The target is the plasmid maintenance toxin/cell growth inhibitor from Glomeromycetes, possibly a single domain of it.

Target sequence (residues cited without a prefix): MNKLSSRLKKGSWSLSKAPVLRSSILFPNGFPQKGEIYQINFSPSRGKEIKEIHPGLVVSNNIQNEYGHYVIVAPITSTLKRERLFELIISPSFKNGLEKRSKILLNQIRSIDKRRLAKYLGQVEPEVMFEVRKKIDLVLD

Starting antibody Fv (heavy chain H: and light chain L:, each numbered sequentially): VH: QVQLQESGPGLVAPSQSLSITCTVSGFSLTYYGVNWVRQPPGKGLEWLGMINPGGRTFYNSALKSRLSISKDNSKSQVFLKMNSLHTDDTARYYCARDSNSGMDYWGQGTTVTVSS VL: DIVLTQSPASLSASVGETVTITCRASGNAFGFVAWYQQKQGKSPQLLVYYADSLADGVPSRFSGSGSGTQYSLKINSLQPDDFGSYYCQHQTWLDTFGGGTKLEIK

Co-folded model of the target and the binder:
Amino acid sequence: MNKLSSRLKKGSWSLSKAPVLRSSILFPNGFPQKGEIYQINFSPSRGKEIKEIHPGLVVSNNIQNEYGHYVIVAPITSTLKRERLFELIISPSFKNGLEKRSKILLNQIRSIDKRRLAKYLGQVEPEVMFEVRKKIDLVLD
Amino acid sequence: QVQLQESGPGLVAPSQSLSITCTVSGFSLTYYGVNWVRQPPGKGLEWLGMINPGGRTFYNSALKSRLSISKDNSKSQVFLKMNSLHTDDTARYYCARDSNSGMDYWGQGTTVTVSS
Amino acid sequence: DIVLTQSPASLSASVGETVTITCRASGNAFGFVAWYQQKQGKSPQLLVYYADSLADGVPSRFSGSGSGTQYSLKINSLQPDDFGSYYCQHQTWLDTFGGGTKLEIK
């Protein structure tokens, strides 16, 4: 349950217990969960260049995702050359919310402040997540 | 060619419910979501909610208790329902395609007047 | 919830002039700001997304910029067709619009 969907009726959303309420609003499942795809601002934290916003896949485990300030994400790009060893092609689906055939860049995983995650797009298919894990294991081997 | 078209009741009495249908063509509701936006006469735009390709719905928090959005992928239709209407709900109601870049295609809108 | 405050609320300008409309966010919007144009009696149209990316078919005399809490839409060399209302929007699944800026011919 959204914790006290309220401050509720102050005529604004600024509803109660700001961290919990804000988490429920920003993240459909309470916090960013492994396998979810969001639009993410990947720009450097110092903010000196224009924002690079594109989809990203949450690959960190749900303990980190729930209790940490950061999540680990893999960027997703629609700029397809060829699939390299540490990349994975993903096709758009109603479950994952991608609009174009894309690559998940598993050699470019990053720690990202949760505030940089905005629009929830969907979840990757379980078979894709299995292949993601295998490729991350290879990158870190 | 991408098109969206709203169809609504025109005139509705206070305390009743509003139902509007958005019929889309040129794209699949399994790949794109749809937003609902309204504009009271002479005023700005107010986002109401959206339904994503997977069927998950998101609502403006101030209106959530009165709103319901659903869709039928096979009919290429998205539905907005709003309960407990008040005269302040008089507005032009739009549906717009939800692209990951923004609301890139809009219907022409349908005017709903809430009056006794 | 991020509140967007547009300024000015209205603006008069002549064809050929350059204008700038601003949008201030109540907290860091992280570049998730779009701009829409609405001509009198018409539906809104997307101009700019993610602060500075031009939507398909939008003339290059339109440009967006900004970061953090401050965002702007600039229109170089105004054309007669540019008059109407402009709205900024915070691009999340809890979208909010600014109050609008009406651009009128002088």

Every structure and binding outcome described here comes from computation rather than experiment.

## Design 1: H:P53V/L:F30L

In the presence of H:P53V/L:F30L, predicted binding appears greatly diminished. In the starting parent, H:P53 in CDR-H2 rests against F94, while L:F30 in CDR-L1 lies against R115 and R116 and hydrogen-bonds to N41 through its backbone. The variant cannot be placed reliably on the target, so the responsibility of each swap is unknown.

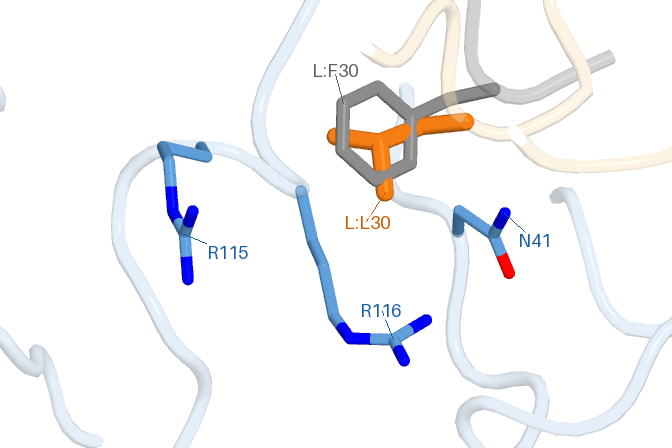
L:F30L near N41, R115 and R116, with the old side chain gray, the new one orange and target residues blue. Dashes in these pictures mark polar contacts in a single prediction; some don't hold up in repeat predictions, and the text doesn't count them.

## Design 2: L:F30L/L:Y50Q

For the L:F30L/L:Y50Q variant, the predicted affinity declines. Leucine keeps N41 and R116 but loses R115. In CDR-L2, glutamine still meets I53 but lacks the tyrosine's hydrogen bond to Q39, and elsewhere the H:S99 backbone releases K119. Both swaps remove a ring, so reduced packing surface is a plausible cause.

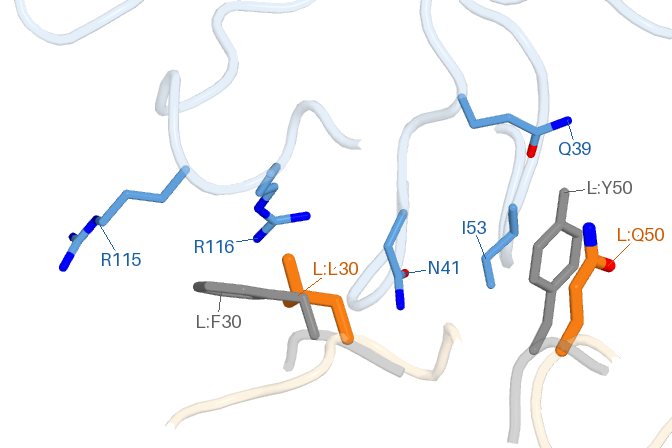
L:F30L/L:Y50Q with Q39, N41, I53, R115 and R116.

## Design 3: H:N100Q/L:Y50W

In the H:N100Q/L:Y50W variant, the modelled interaction is strengthened. Glutamine in CDR-H3 stays against E99 and L121 and keeps the backbone bond to E99, but gives up bonds to Q39 and G97. Tryptophan retains I53 without bonding to Q39, and H:S99 loses its bonds to E99 and K119. These losses do not explain the gain, although a broader ring may cover I53 better. Both swaps enter the parent.

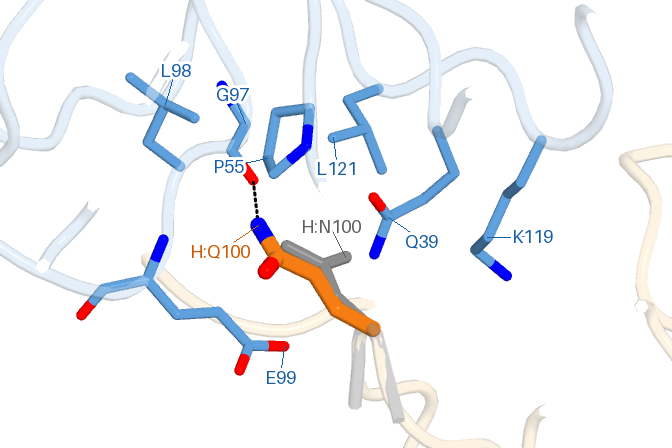
H:N100Q among Q39, G97, E99 and L121.

## Design 4: H:G54Q/H:R56V

What H:G54Q/H:R56V does to predicted binding is weaken it. The backbone-to-backbone bond between H:G54 and F94 gives way to glutamine bonds with the main chain of F94 and L121. Valine still touches P28 but cannot reproduce the arginine's hydrogen bonds to N29 and the P28 backbone. The antibody shifts and H:P53 leaves F94, suggesting that CDR-H2 helps set the binding geometry.

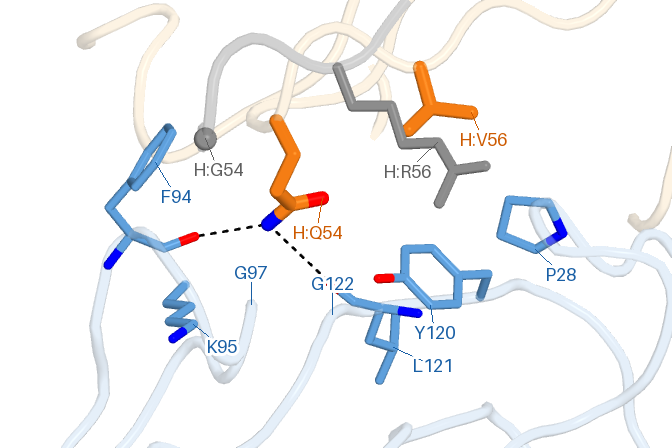
H:G54Q/H:R56V with P28, F94 and L121.

## Design 5: H:Y32F/L:F30K

H:Y32F/L:F30K merits attention because it sharply impairs predicted binding. In CDR-H1, phenylalanine lies against E99 as tyrosine did. Lysine at L:30 keeps N41 and R116 but, like leucine, loses R115. Its positive charge beside two arginines is the likelier problem, though the swaps are not separated.

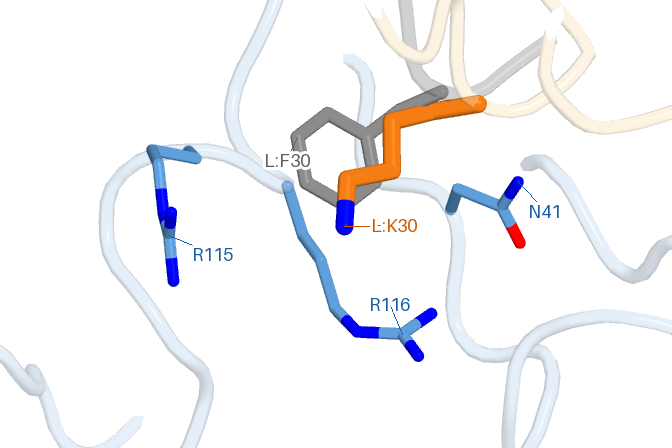
L:F30K beside N41, R115 and R116.

## Design 6: H:P53Y/L:T92S

The calculations indicate that H:P53Y/L:T92S strongly disfavors complex formation. The parent's proline contacts F94, whereas L:T92 in CDR-L3 only grazes A118 and K119. No dependable complex emerges, as in the earlier replacement of H:P53. Its compact, rigid ring may shape CDR-H2, but both designs also carry a second swap.

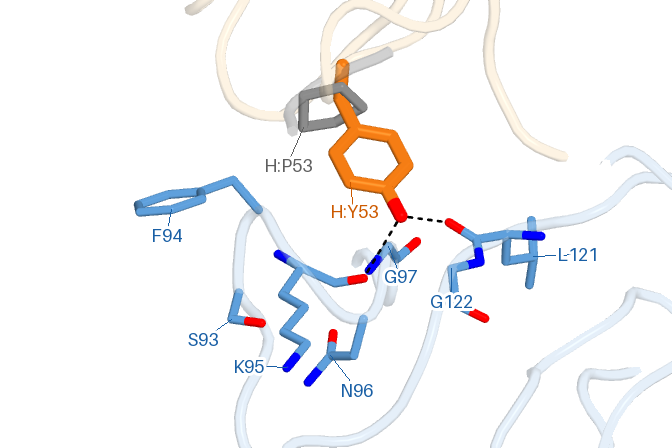
H:P53Y near the target loop from S93 to G97.

## Design 7: H:Y32F/H:S99Y

With H:Y32F/H:S99Y present, predicted binding appears much reduced. H:Y32 sits against E99 in the parent, and H:S99 lies just within reach of E99 and K119. The variant's position on the target is uncertain. Since H:Y32F gave a defined complex in design 5, crowding by the new tyrosine is a reasonable suspicion.

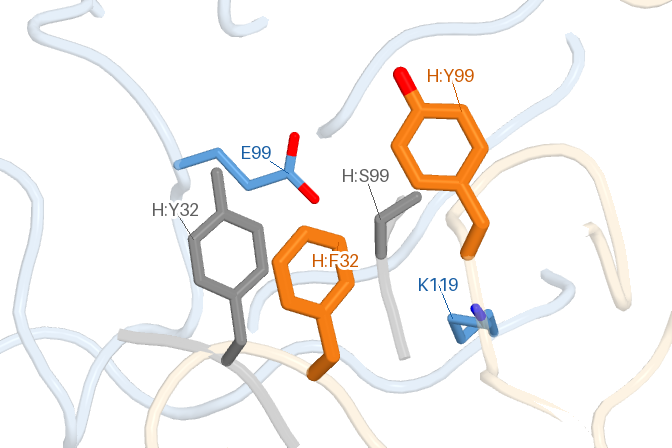
H:Y32F/H:S99Y near E99 and K119.

## Design 8: H:S99R/H:Q100Y

For H:S99R/H:Q100Y, the computed affinity falls. Arginine turns a marginal contact into a salt bridge with E99 and a backbone bond to K119. Tyrosine keeps the glutamine's contacts, reaches Q39, P55 and L98, and bonds to the E99 backbone. The richer interface does not account for the outcome; two bulky neighbors may strain CDR-H3.

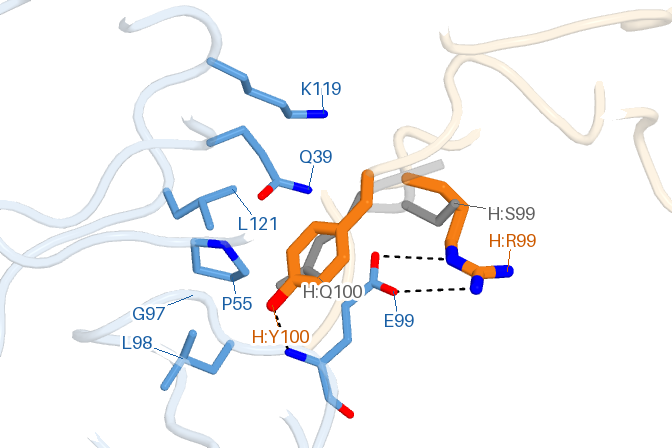
H:S99R/H:Q100Y with Q39, P55, L98, E99, K119 and L121.

## Design 9: H:Y32R

In the H:Y32R variant, the interaction is predicted to be stronger. Arginine preserves the tyrosine's packing against E99 and adds a salt bridge to its carboxylate. Because the swap stands alone, the gain belongs to it and probably reflects this charge pairing. H:R32 is carried forward.

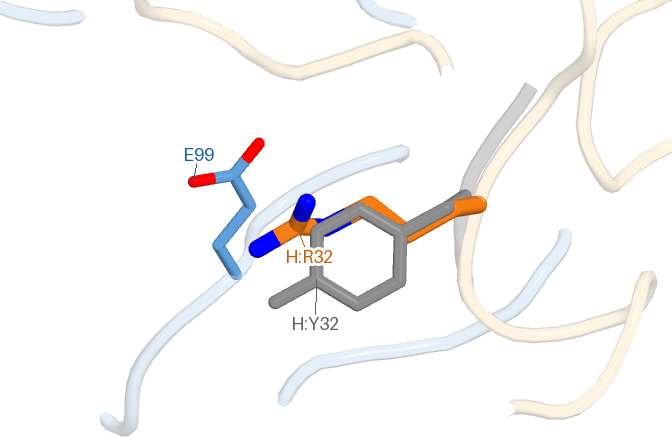
H:Y32R beside E99.

## Design 10: H:G54Q

The effect of H:G54Q alone is to weaken predicted binding. Glutamine leans on F94 and bonds to the main chain of F94 and K95, but the glycine's backbone-to-backbone bond disappears. H:P53 again leaves F94, and H:F58 loses a contact it makes with Y120 in the parent. Gains at K119 and L26 apparently do not compensate. Both glutamine designs suggest that glycine lets this loop sit closely against F94.

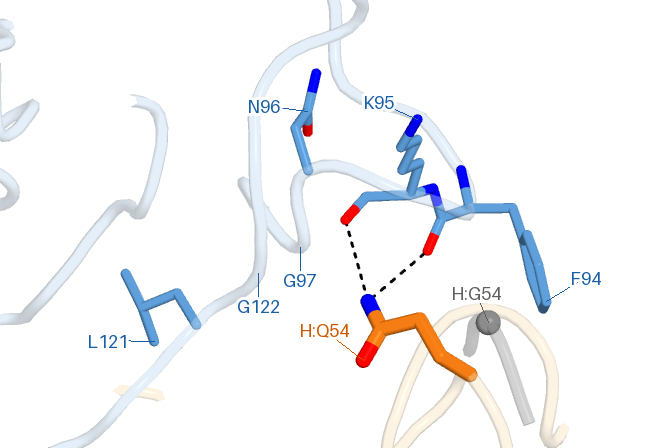
H:G54Q beside F94, K95 and L121.

## Design 11: H:F58R/L:S53Q

H:F58R/L:S53Q is notable for a large drop in predicted binding. Phenylalanine in CDR-H2 spans P28 and Y120, whereas arginine retains only Y120. In CDR-L2, glutamine forfeits the serine's hydrogen bond to K51 and finds no lasting partner. Either loss could outweigh the contacts gained elsewhere with K119 and L26.

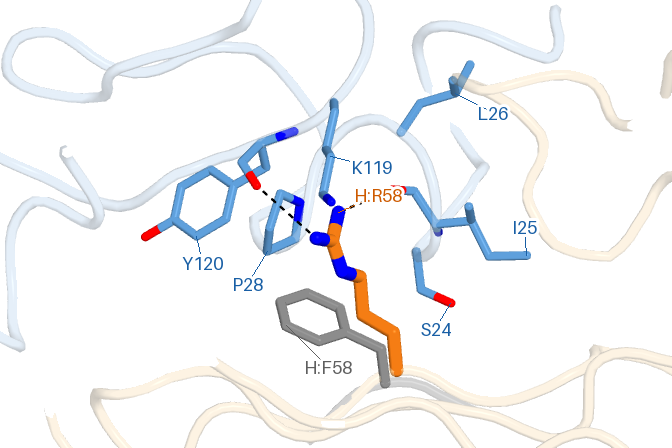
H:F58R near P28 and Y120.

## Design 12: L:G31L/L:Q91D

According to the calculations, L:G31L/L:Q91D strongly disfavors the complex. Both original residues only skim the target, L:G31 at N41 and I53, and L:Q91 at A118 and K119. Leucine now contacts K51 and I53, and aspartate forms a salt bridge with K119. The added contacts leave the decline unexplained, although restricting the glycine's backbone or partly burying a charge could be costly.

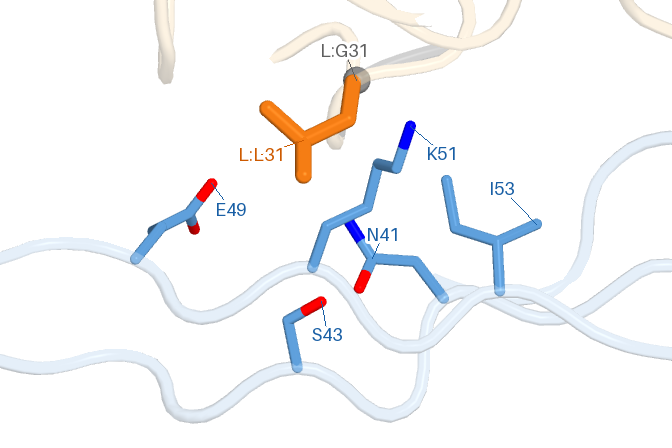
L:G31L near N41, K51 and I53.

## Design 13: H:R56L/L:F32V

In the presence of H:R56L/L:F32V, modelled binding appears severely diminished. Leucine touches P28 and Y120 but lacks the arginine's hydrogen bonds. L:F32 in CDR-L1 fills a site formed by Q39, I40, N41, I53 and A118, of which valine reaches only A118. L:W93 also loses F27 and its bond to L26, and H:F58 loses Y120. Underfilling the L:F32 site probably contributes.

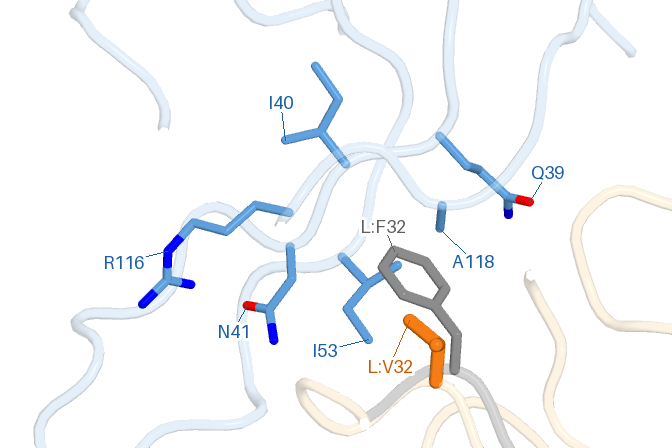
L:F32V among Q39, I40, N41, I53 and A118.

## Design 14: L:L94R

For the L:L94R variant, the predicted affinity holds roughly steady. Leucine in CDR-L3 rests on I25, which arginine merely brushes, and H:R56 no longer lies against P28. These packing contacts therefore seem to contribute little. The parent keeps its leucine.

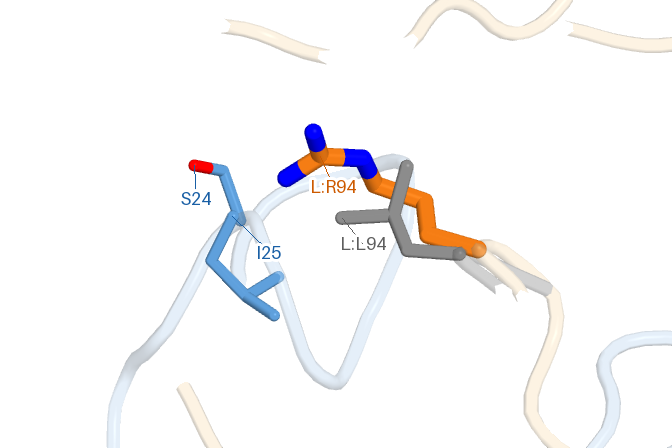
L:L94R near S24 and I25.

## Design 15: H:R56H/H:Q100P

In the H:R56H/H:Q100P variant, the computed interaction is greatly weakened. Histidine meets P28 and Y120 without the arginine's hydrogen bonds. Proline, which has no backbone NH to donate, loses the bond to E99 and the packing against L121. The antibody shifts, costing H:R32 its packing with E99, H:G54 its bond to F94 and L:F32 its contact with Q39. The two swaps plausibly loosen anchors on which the others depend.

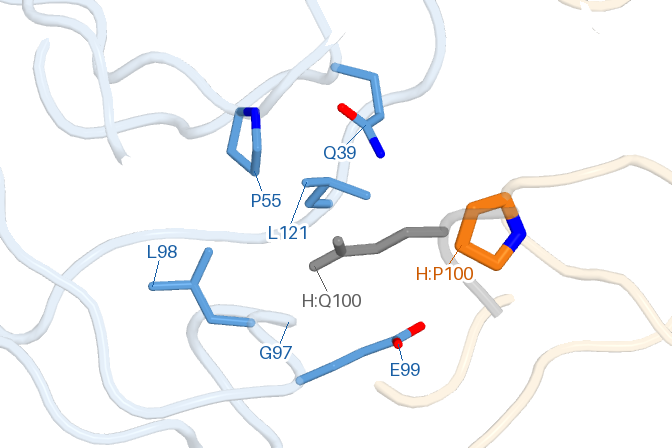
H:Q100P near Q39, E99 and L121.

## Design 16: L:F30Y/L:W93N

What L:F30Y/L:W93N does to predicted binding is strengthen it. Tyrosine preserves the phenylalanine's contacts with N41, R115 and R116, consistent with a ring suiting these flat, charged arginine groups. In CDR-L3, asparagine abandons the tryptophan's packing along I25 to P28, but keeps Y120 and the bond to the L26 backbone. It adds contact with K119 and a bond to the Y120 backbone. This polar bridge may explain the gain, though neither swap is isolated. Both join the parent.

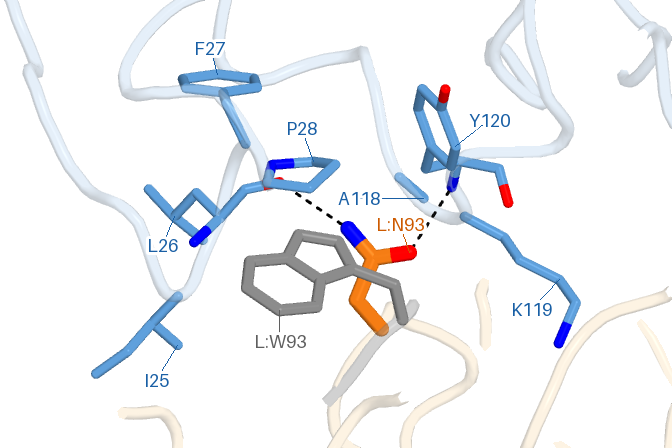
L:W93N with I25, L26, F27, P28, K119 and Y120.

## Design 17: L:F32E/L:T92Y

L:F32E/L:T92Y is of interest because it greatly impairs predicted binding. Glutamate replaces the ring lodged among Q39, I40, N41, I53 and A118, and tyrosine replaces a threonine at the fringe of K119. No credible arrangement of the complex results. A charge in this partly nonpolar site is a likely liability, although the tyrosine may also crowd the interface.

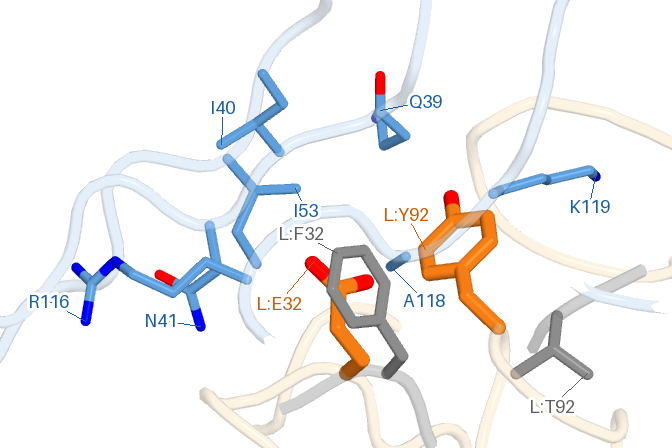
L:F32E/L:T92Y near Q39, I40, N41, I53, A118 and K119.

## The final design and the target's preferences

The best design overall is design 16, which carries H:Y32R/H:N100Q/L:F30Y/L:Y50W/L:W93N. Its interface is modelled with confidence, and its predicted binding is far better than that of the starting antibody.

Final sequence: VH: QVQLQESGPGLVAPSQSLSITCTVSGFSLTYRGVNWVRQPPGKGLEWLGMINPGGRTFYNSALKSRLSISKDNSKSQVFLKMNSLHTDDTARYYCARDSQSGMDYWGQGTTVTVSS VL: DIVLTQSPASLSASVGETVTITCRASGNAYGFVAWYQQKQGKSPQLLVYWADSLADGVPSRFSGSGSGTQYSLKINSLQPDDFGSYYCQHQTNLDTFGGGTKLEIK

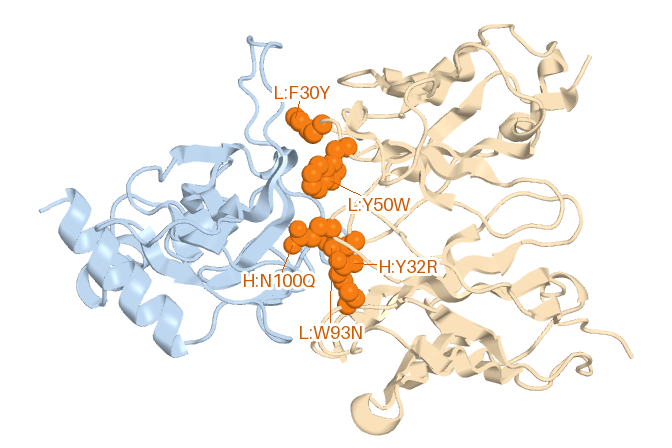
The final complex, with the target pale blue, the binder pale orange and side chains that differ from the start as orange spheres.

The predictions favor charge pairing at E99 through arginine at H:32, the only gain traced to a single swap. H:Q100 supports it with a backbone bond to E99 and packing against L121. H:D98 pairs with K119 in both the starting and final designs, but is never varied. Around F94, they favor the compact H:P53 and H:G54. They also favor H:R56, with its bonds to P28 and N29, and the H:F58 ring across P28 and Y120.

On the light chain, the predictions favor aromatic side chains at L:30 against R115 and R116, at L:32 between Q39, I53 and A118, and at L:50 against I53. A small polar residue at L:93 can bridge the backbones of L26 and Y120, while L:94 tolerates arginine. Most of these preferences are inferred from paired swaps.

The predictions argue against a positive charge at L:30, a small or acidic residue at L:32, glutamine at H:54, proline at H:100 and bulky residues at H:53 or H:99. Extra contacts alone are a poor guide, since even new salt bridges from H:99 and L:91 occur in designs expected to bind more weakly.